# Fitting an antibody to an ArdA-like antirestriction protein

An acidic surface is costly to cover, because every carboxylate that loses its water needs a new polar partner. This site on an ArdA-like antirestriction protein set such groups beside a nonpolar helical patch, a glycine-rich loop and a terminal arginine. The binder was an antibody variable fragment. All structures and binding outcomes here were computed, and none was measured.

Target sequence: MTHIENDRDVLDVRDLIERYEALRSELDDLTDLLGELRGSGGDHQWEGDWFPVTLIRDSYFQDYAQEMAEDIGAISGDASWPKNHIDWESAAQELQIDYSSVEFDGTTYWYR

Starting design: VH: EVKLQESGPSLVKPSQTLSLTCSVTGDSFSLQVWSWIRQFPGNRLEYMGFVDFVGNALYNPSLKSRISITRDTSKNQYYLDLNSVTTEDTAVYYCANSGLRYWGQGTTVTVSS VL: DIELTQSPATLSVTPGNSVSISCRASQSVLDPRGSRRLFWYQQKSHESPRLLIKYASTLFSGIPSRFSGSGSGTDFTLSINSVETEDLAVYFCQQNVRLPRTFGGGTKLEIK

Modelled complex:
């Protein structure tokens, strides 16, 4: 994707058109995503509708579950034992029951 | 063993705010969410929303800005506030944990003049 | 919203016989990880709902093995093999693949 800085004395219009088409495509993708999310949530609003705050990439969800367990004090963050012996795959699946999914740019994200 | 108990007024006048408490005993600090569900006369169930373990909430859009679900972790209590009630809000109100695995006994709320 | 349509609305059975309860979803309840996000609940008179089946076919802890669930995408069945008098209840399906979470209208099981 070509980025065009307004610091040139001579501009190539073909670069400007390419940038315009890229921005339009990105806007279309975001419009679709935000349309899927619109109405979901309870803490944040945009244009008078609720939206989720956080989207978690599917490949990161297990790490996210462990981080959240440490953050709320469900498990010690400083000691490797017993967290090294926890079945985090199973724990994350249990957490995920309360999450919904959305597709964005070929990637699955989880939210609630 | 998680146990949940709803409490609050059984009669609320139209236009007032319905306020209910869910008291939780047992393991209440896992990665759970705490949900509110209501059951109308005629058995229809409606999921209202939840509050999660960090305090973020998710609501059924049909309730728009009338609903608020909050928590007080120091008391192991979760709260439902429903503003501007009408007779159509008459229902049995339940709280439940993640995945709706365990439910409270329910509390009947009548909205009537 | 995903609408869940249960049938029949009411069903009568002699103890020892088997029954099936249908739940049809207006959209697929299959999530991106392949989980069928369809749940079954039992509600006896004057009691709160009780979870029977999670993820379409997985029996919840403590639920008798005479209960089972099956189905795919949009069509799901709760089966009760050799019905007992204690199974008198209303049965609900529930989905959480798409917000808002929704319930079926219920099926009342009567015992002759």
């Amino acid at each position: 994707m070509t980025h065009i800085e307004n610091d040139r004395d001579v501009l190539d219009v073909r670069d400007l058109i390419e940038r315009y088409e890229a921005l339009r495509s990105e806007l279309d993708d975001l419009t679709d995503l935000l349309g899927e999310l619109r109405g979901s949530g309870g803490d944040h609003q945009w244009e008078g509708d609720w939206f989720p705050v956080t989207l978690i990439r599917d490949s990161y969800f297990q790490d996210y579950a462990q981080e959240m367990a440490e953050d709320i004090g469900a498990i010690s963050g400083d000691a490797s034992w017993p967290k090294n012996h926890i079945d985090w795959e199973s724990a994350a699946q249990e957490l995920q029951i309360d999450y919904s999914s959305v597709e964005f740019d070929g990637t699955t994200y989880w939210y609630r | 063993e998680v146990k949940l108990q709803e409490s609050g007024p059984s009669l609320v006048k139209p236009s007032q705010t319905l306020s209910l408490t869910c008291s939780v005993t047992g393991d209440s600090f896992s990665l759970q969410v705490w949900s509110w569900i209501r059951q109308f006369p005629g058995n229809r169930l409606e999921y209202m929303g939840f509050v999660d373990f960090v305090g973020n909430a998710l609501y059924n859009p049909s309730l728009k800005s009338r609903i608020s679900i909050t928590r007080d972790t120091s008391k192991n209590q979760y709260y439902l506030d429903l503003n501007s009630v009408t007779t159509e809000d008459t229902a049995v109100y339940y709280c439940a944990n993640s995945g709706l695995r365990y439910w409270g006994q329910g509390t009947t709320v009548t909205v009537s003049s | 919203d995903i609408e869940l349509t249960q049938s029949p609305a009411t069903l009568s059975v002699t103890p020892g016989n088997s029954v099936s309860i249908s739940c049809r979803a207006s959209q697929s309840v299959l999530d991106p990880r392949g989980s069928r996000r369809l749940f079954w609940y039992q509600q006896k008179s004057h009691e709160s709902p009780r979870l029977l089946i999670k993820y379409a076919s997985t029996l919840f802890s403590g639920i008798p093995s005479r209960f089972s669930g099956s189905g795919s995408g949009t069509d799901f069945t709760l089966s009760i093999n050799s019905v007992e008098t204690e199974d008198l209840a209303v049965y609900f399906c529930q989905q959480n693949v798409r917000l808002p979470r929704t319930f079926g209208g219920g099926t009342k099981l009567e015992i002759k």

Numbering runs sequentially along each chain. Binder residues are marked heavy-chain or light-chain, and unmarked ones, such as Asp98, are the target's. Each trial modified the reference, the best design up to that point, and was compared with it.

## Trial 1

Heavy-chain phenylalanine 50 went to serine, heavy-chain tyrosine 59 to phenylalanine, and light-chain aspartate 31 to asparagine. The originals had touched, respectively, Arg112; Gly41, Gly42 and Trp50; and Trp110.

With these swaps, predicted binding was far worse. No reliable pose emerged. Losing the ring against Arg112 may have mattered, but the swaps could not be separated.

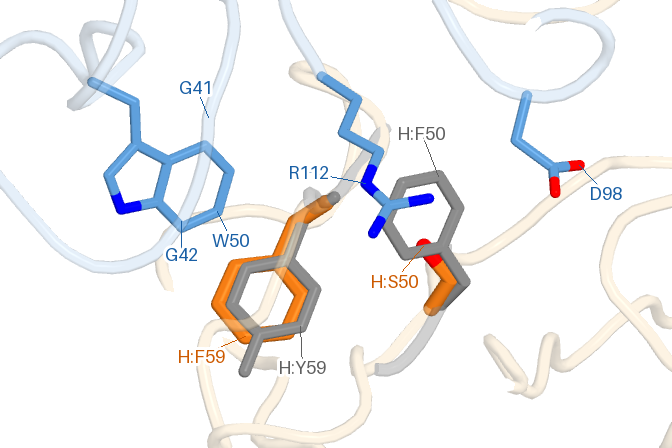
Heavy-chain phenylalanine 50 to serine and tyrosine 59 to phenylalanine, overlaid on the earlier pose near Arg112 and Trp50, with old side chains gray, new ones orange and target residues blue. The close-ups each come from a single predicted structure, whose polar contacts are dashed; the text follows the consensus of the predictions, so the two can differ.

## Trial 2

The light chain changed arginine 33 to lysine, tyrosine 55 to arginine, and leucine 99 to phenylalanine. The arginine had engaged Asp58 and Trp110, the tyrosine Ile97, and the leucine Ser100 and Tyr111.

Against the target, this form was predicted to perform far worse than the reference. Its placement was uncertain. Putting a charge against nonpolar Ile97 was one plausible cost.

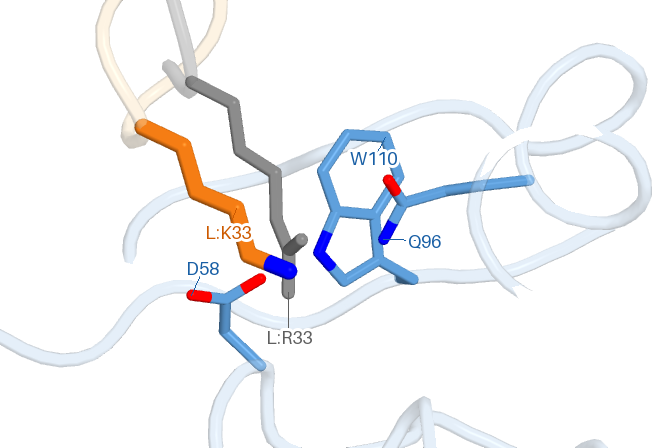
Light-chain arginine 33 to lysine, with Asp58 and Trp110.

## Trial 3

The heavy chain changed serine 30 to arginine, phenylalanine 50 to threonine, and leucine 58 to glutamate. The serine had grazed Ile72, while the other two lay against Arg112.

Computationally, this binder compared unfavorably with the reference. The arginine reached Ile72, the threonine hydrogen-bonded to Arg112, and the glutamate touched Gly41 and Arg112 without forming a salt bridge. Polar contacts perhaps repaid too little of the lost nonpolar cover.

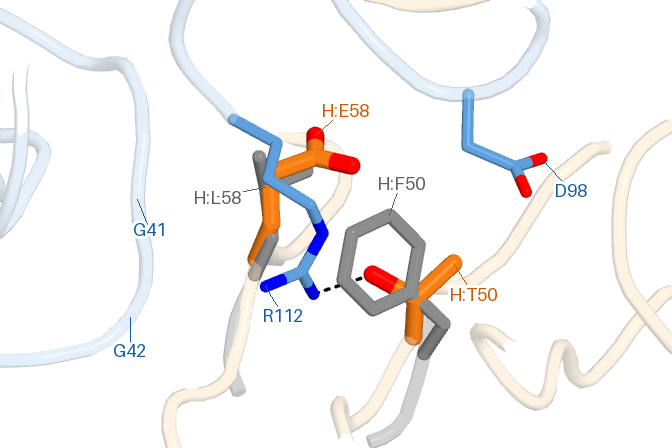
Heavy-chain leucine 58 to glutamate and phenylalanine 50 to threonine, with Gly41 and Arg112.

## Trial 4

The heavy chain changed aspartate 52 to arginine, tyrosine 59 to phenylalanine, and glycine 99 to alanine. The aspartate had paired with Arg112, the tyrosine had met the Gly41 loop and Trp50, and the glycine backbone had bonded to Asp98.

Once these swaps were made, modelled binding fell sharply, leaving no dependable pose. Turning a salt bridge into two facing positive charges was a likely contributor.

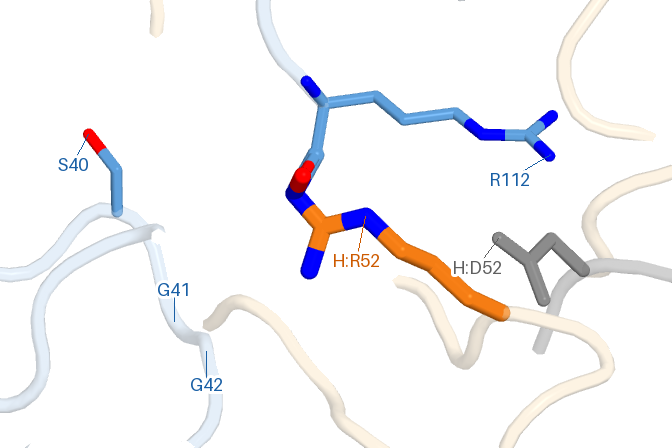
Heavy-chain aspartate 52 to arginine, with Gly41, Gly42 and Arg112.

## Trial 5

Heavy-chain arginine 101 went to serine, light-chain aspartate 31 to valine, and light-chain leucine 99 to histidine. They had contacted, in order, Glu94 through a salt bridge, Trp110, and Ser100 with Tyr111.

This form was predicted to perform on a par with the reference, which stayed unchanged. The serine lost Glu94, the valine kept Trp110, and the histidine touched Ser40 and Tyr111. The salt bridge seemed dispensable, or was offset by gains such as a backbone bond from light-chain Val97 to Ser101.

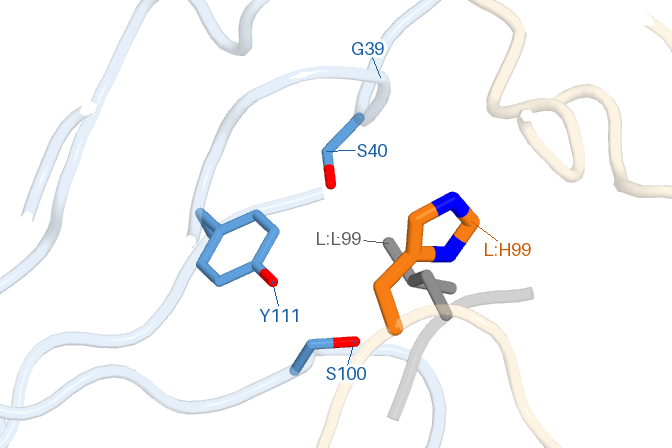
Light-chain leucine 99 to histidine, with Ser40, Ser100 and Tyr111.

## Trial 6

Heavy-chain leucine 31 went to isoleucine, heavy-chain tyrosine 59 to serine, and light-chain arginine 33 to lysine. The leucine had nestled among Met68, Ala69, Ile72 and Leu95. The tyrosine had covered Gly42 and Trp50, and the arginine had paired with Asp58.

In the calculation, this binder fell far below the reference and had no settled position. Isoleucine's earlier branch point may have suited the helical patch poorly, and serine offered Trp50 no ring.

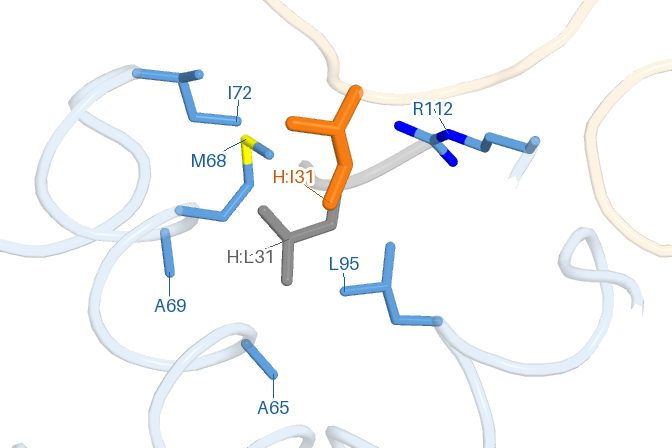
Heavy-chain leucine 31 to isoleucine, with Met68, Ala69, Ile72 and Leu95.

## Trial 7

Heavy-chain leucine 58 and serine 98 each went to alanine, and light-chain arginine 33 to asparagine. Their partners had been Arg112, Asp98, and Asp58 with Trp110, respectively.

With these swaps, binding was expected to be far worse. No trustworthy pose remained, perhaps because packing, a hydrogen bond and a charge pair were removed together.

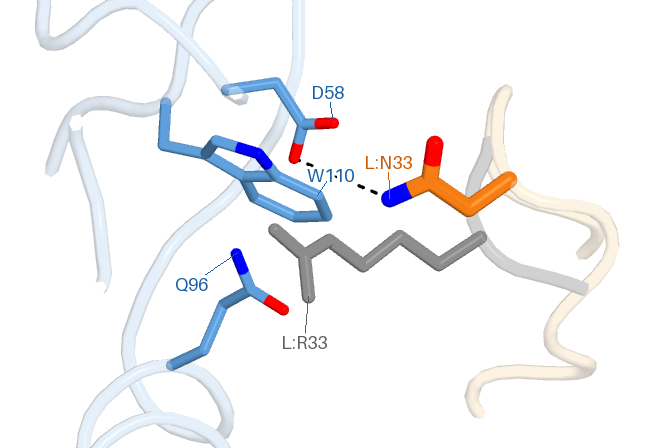
Light-chain arginine 33 to asparagine, with Asp58 and Trp110.

## Trial 8

Heavy-chain leucine 31 went to isoleucine, heavy-chain valine 33 to glutamine, and light-chain arginine 33 to asparagine. They had met the helical patch, Asp98, and Asp58 with Trp110, respectively.

Against the target, this form's predicted performance was far below the reference, and its pose was unresolved. The isoleucine and asparagine had each appeared in an earlier large loss, but neither was tested alone.

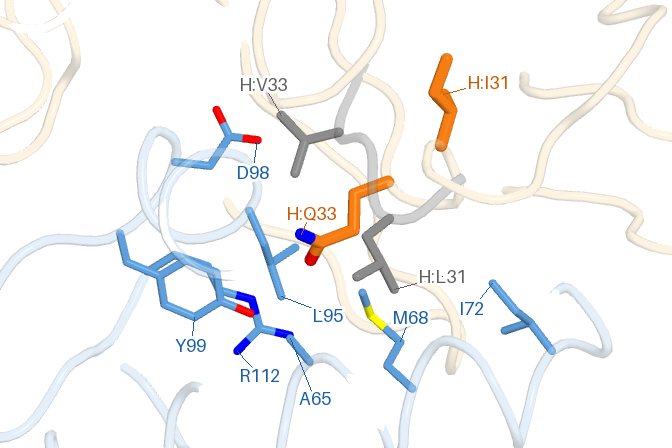
Heavy-chain leucine 31 to isoleucine and valine 33 to glutamine, with Met68, Leu95 and Asp98.

## Trial 9

Heavy-chain valine 54 and light-chain proline 32 each went to tyrosine, and light-chain leucine 99 to proline. The valine had brushed Met68. The old proline had touched Ser101, Thr108 and Trp110, and the leucine Ser100 and Tyr111.

Computationally, this binder compared favorably and became the reference. Heavy-chain Tyr54 rested on Met68 and hydrogen-bonded to Asp71. Light-chain Tyr32 lay along the strand from Ser101 to Glu103, bonding to Glu36 and, through its backbone, to Ser101. Light-chain Pro99 added Ser40. Both tyrosines plausibly helped by covering surface while giving a carboxylate a partner.

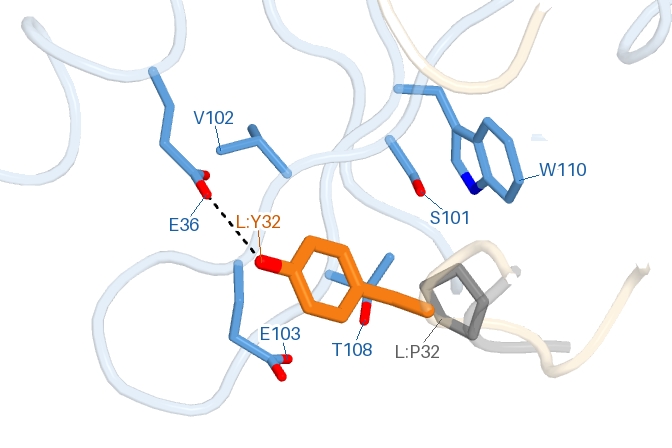
Light-chain proline 32 to tyrosine, with Glu36, Ser101, Val102 and Glu103.

## Trial 10

Heavy-chain aspartate 52 went to asparagine, heavy-chain serine 98 to alanine, and light-chain tyrosine 32 to asparagine. They had bonded to Arg112, Asp98, and Glu36 with Ser101, respectively.

Given these swaps, the binder was predicted to bind far worse, and it could not be placed reliably. Neutralizing the partner of Arg112 and removing the ring from the strand were both credible causes.

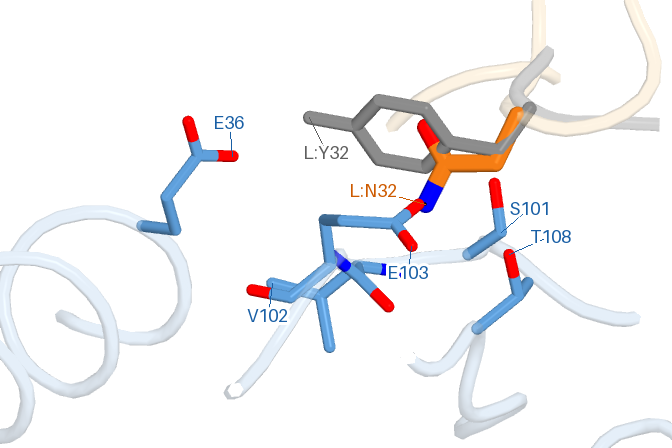
Light-chain tyrosine 32 to asparagine, with Glu36, Ser101 and Glu103.

## Trial 11

Heavy-chain asparagine 56 went to glutamine, heavy-chain leucine 58 to methionine, and light-chain arginine 37 to glutamine. The first had skimmed Asp43 and the second had touched Arg112. The arginine had hydrogen-bonded to the backbone of Gln96, Ile97 and Tyr99.

This form performed worse than the reference in the model. The heavy-chain contacts changed little, but light-chain Gln37 held nothing steadily, and light-chain Tyr32 lost Glu36 and Ser101. Arginine's reach and multiple donors probably suited that cluster of carbonyls better.

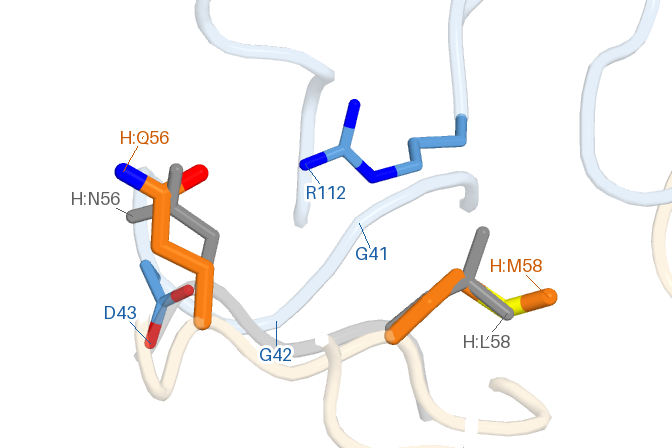
Heavy-chain leucine 58 to methionine and asparagine 56 to glutamine, with Gly41, Asp43 and Arg112.

## Trial 12

Heavy-chain phenylalanine 53 went to methionine, heavy-chain tyrosine 59 to phenylalanine, and light-chain tyrosine 32 to isoleucine. They had touched Ile72, the Gly41 loop with Trp50, and Glu36 with the Ser101 strand, respectively.

Computed binding was weaker than that of the reference. The methionine touched Met68 and Ile72, and the phenylalanine preserved its predecessor's contacts. The isoleucine kept only Glu103 and Thr108 and made no hydrogen bonds, so it was the likeliest cause.

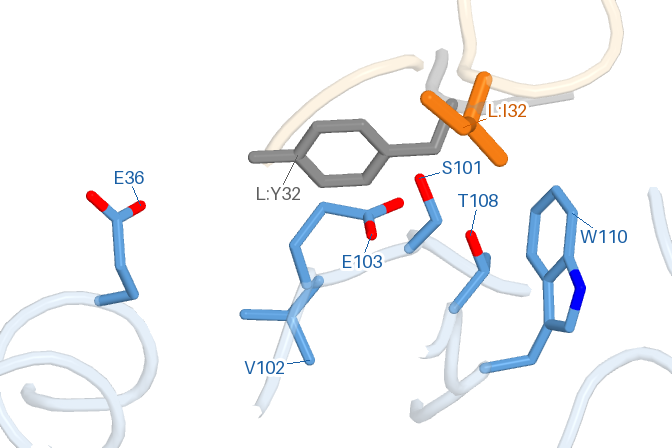
Light-chain tyrosine 32 to isoleucine, with Glu36, Ser101, Glu103 and Thr108.

## Trial 13

Heavy-chain alanine 57 went to threonine, and light-chain arginines 33 and 98 each to lysine. The alanine backbone had bonded to Gly42 and Asp43. The first arginine had engaged Asp58, Gln96 and Trp110, and the second Glu36.

With these swaps, predicted binding improved, and the variant became the reference. The threonine added hydrogen bonds to Gly42 and Asp43, a possible source of the gain. Light-chain Lys33 kept the Asp58 salt bridge, while light-chain Lys98 only grazed Glu36. That tolerance for Lys33 suggested that the losses in trials 2 and 6 owed more to its companion swaps.

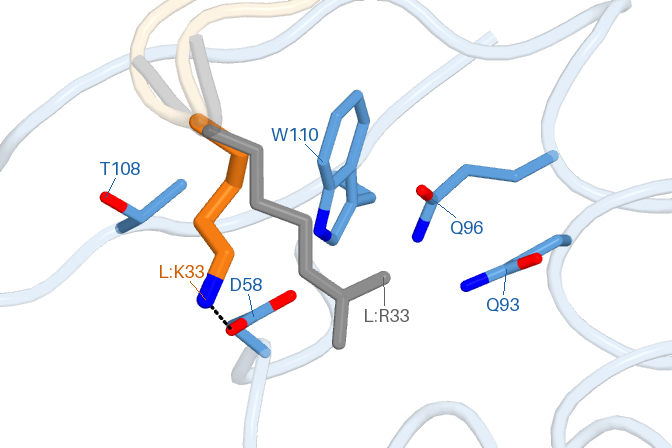
Light-chain arginine 33 to lysine, with Asp58, Thr108 and Trp110.

## Trial 14

Heavy-chain glutamine 32 went to histidine, heavy-chain phenylalanine 53 to tyrosine, and light-chain proline 100 to valine. Only the phenylalanine had made steady contact, with Ile72.

Against the target, this form was predicted to outperform the reference, and it took over that role. The histidine settled against Glu94, Leu95 and Asp98, and neighboring heavy-chain Leu31 gained contacts with Met68, Leu95 and Arg112. The tyrosine kept Ile72, and the valine made no lasting contact. A polar ring filling an unused position was the most apparent explanation.

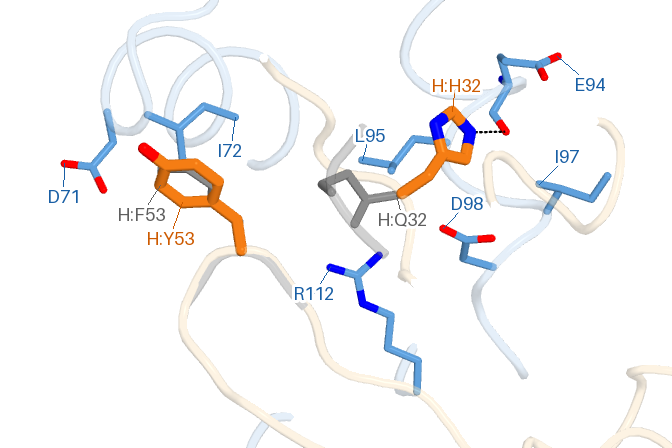
Heavy-chain glutamine 32 to histidine and phenylalanine 53 to tyrosine, with Ile72, Glu94, Leu95 and Asp98.

## Trial 15

The heavy chain changed phenylalanine 29 to serine, tyrosine 53 to phenylalanine, and arginine 101 to lysine. They had met Ile72 through Ala74, Ile72, and Glu94, respectively.

Computationally, this binder was comparable to the reference, which was retained. The serine made only glancing contact, the new phenylalanine touched Asp71 and Ile72, and the lysine kept the salt bridge. Heavy-chain Leu31 lost helical contacts, perhaps offset by heavy-chain His32 reaching Met68 and Arg112.

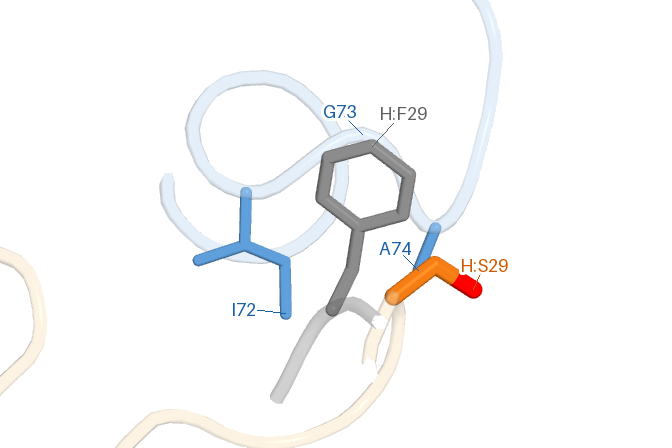
Heavy-chain phenylalanine 29 to serine, with Ile72, Gly73 and Ala74.

## Trial 16

Heavy-chain phenylalanine 29 went to glutamine, light-chain aspartate 31 to leucine, and light-chain arginine 101 to tyrosine. The phenylalanine had covered Ile72 through Ala74, the aspartate had brushed Ser101 and Trp110, and the arginine had bonded to the Asp98 backbone.

After these swaps, modelled binding was worse. The leucine gained packing on Ser100, Ser101 and Trp110, but the glutamine and tyrosine scarcely reached the target. Heavy-chain Leu31 again lost helical contacts. Since trial 15 had tolerated similar heavy-chain losses, suspicion fell on removing the arginine beside Asp98.

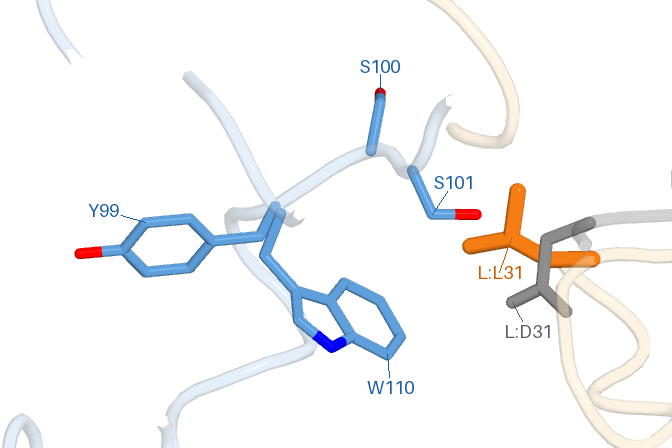
Light-chain aspartate 31 to leucine, with Ser100, Ser101 and Trp110.

## What the target asked of a binder

The best design came from trial 14 and carried the swaps of trials 9, 13 and 14. It was predicted to bind far better than the start, with a confidently modelled interface.

Final design: VH: EVKLQESGPSLVKPSQTLSLTCSVTGDSFSLHVWSWIRQFPGNRLEYMGFVDYYGNTLYNPSLKSRISITRDTSKNQYYLDLNSVTTEDTAVYYCANSGLRYWGQGTTVTVSS VL: DIELTQSPATLSVTPGNSVSISCRASQSVLDYKGSRRLFWYQQKSHESPRLLIKYASTLFSGIPSRFSGSGSGTDFTLSINSVETEDLAVYFCQQNVKPVRTFGGGTKLEIK

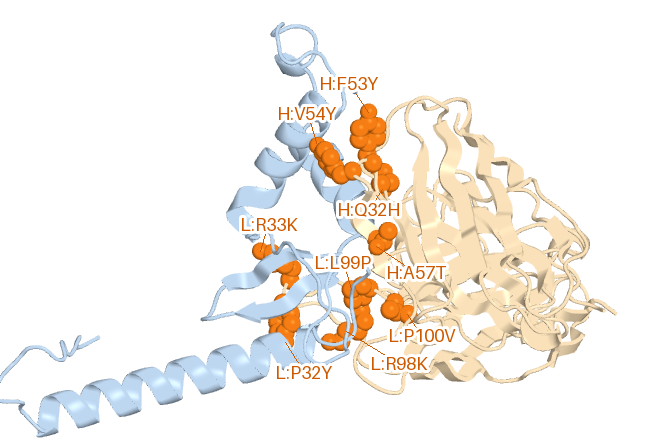
The final complex, with the target pale blue, the binder pale orange and side chains that differ from the start as orange spheres.

The predictions favored nonpolar cover for the helical patch, supplied by heavy-chain Leu31 and a ring at heavy-chain position 53. Around the carboxylates, they favored side chains that combine packing with polarity: heavy-chain Tyr54 at Asp71, light-chain Tyr32 at Glu36, heavy-chain Thr57 at Asp43, and heavy-chain His32 between Glu94 and Asp98.

Charges were best kept complementary. Heavy-chain Asp52 paired with Arg112 beside heavy-chain Phe50, and arginine or lysine at light-chain position 33 paired with Asp58. Light-chain Arg37 and Arg101 supplied donors to the backbone from Gln96 to Tyr99, while a ring at heavy-chain position 59 covered Trp50. Heavy-chain positions 29 and 101 appeared more forgiving.

The predictions disfavored variants that stripped the ring or negative charge from around Arg112, replaced those light-chain basic residues with neutral ones, shrank light-chain Tyr32, or put isoleucine at heavy-chain position 31. Because swaps always came in groups, each of these preferences remained an inference.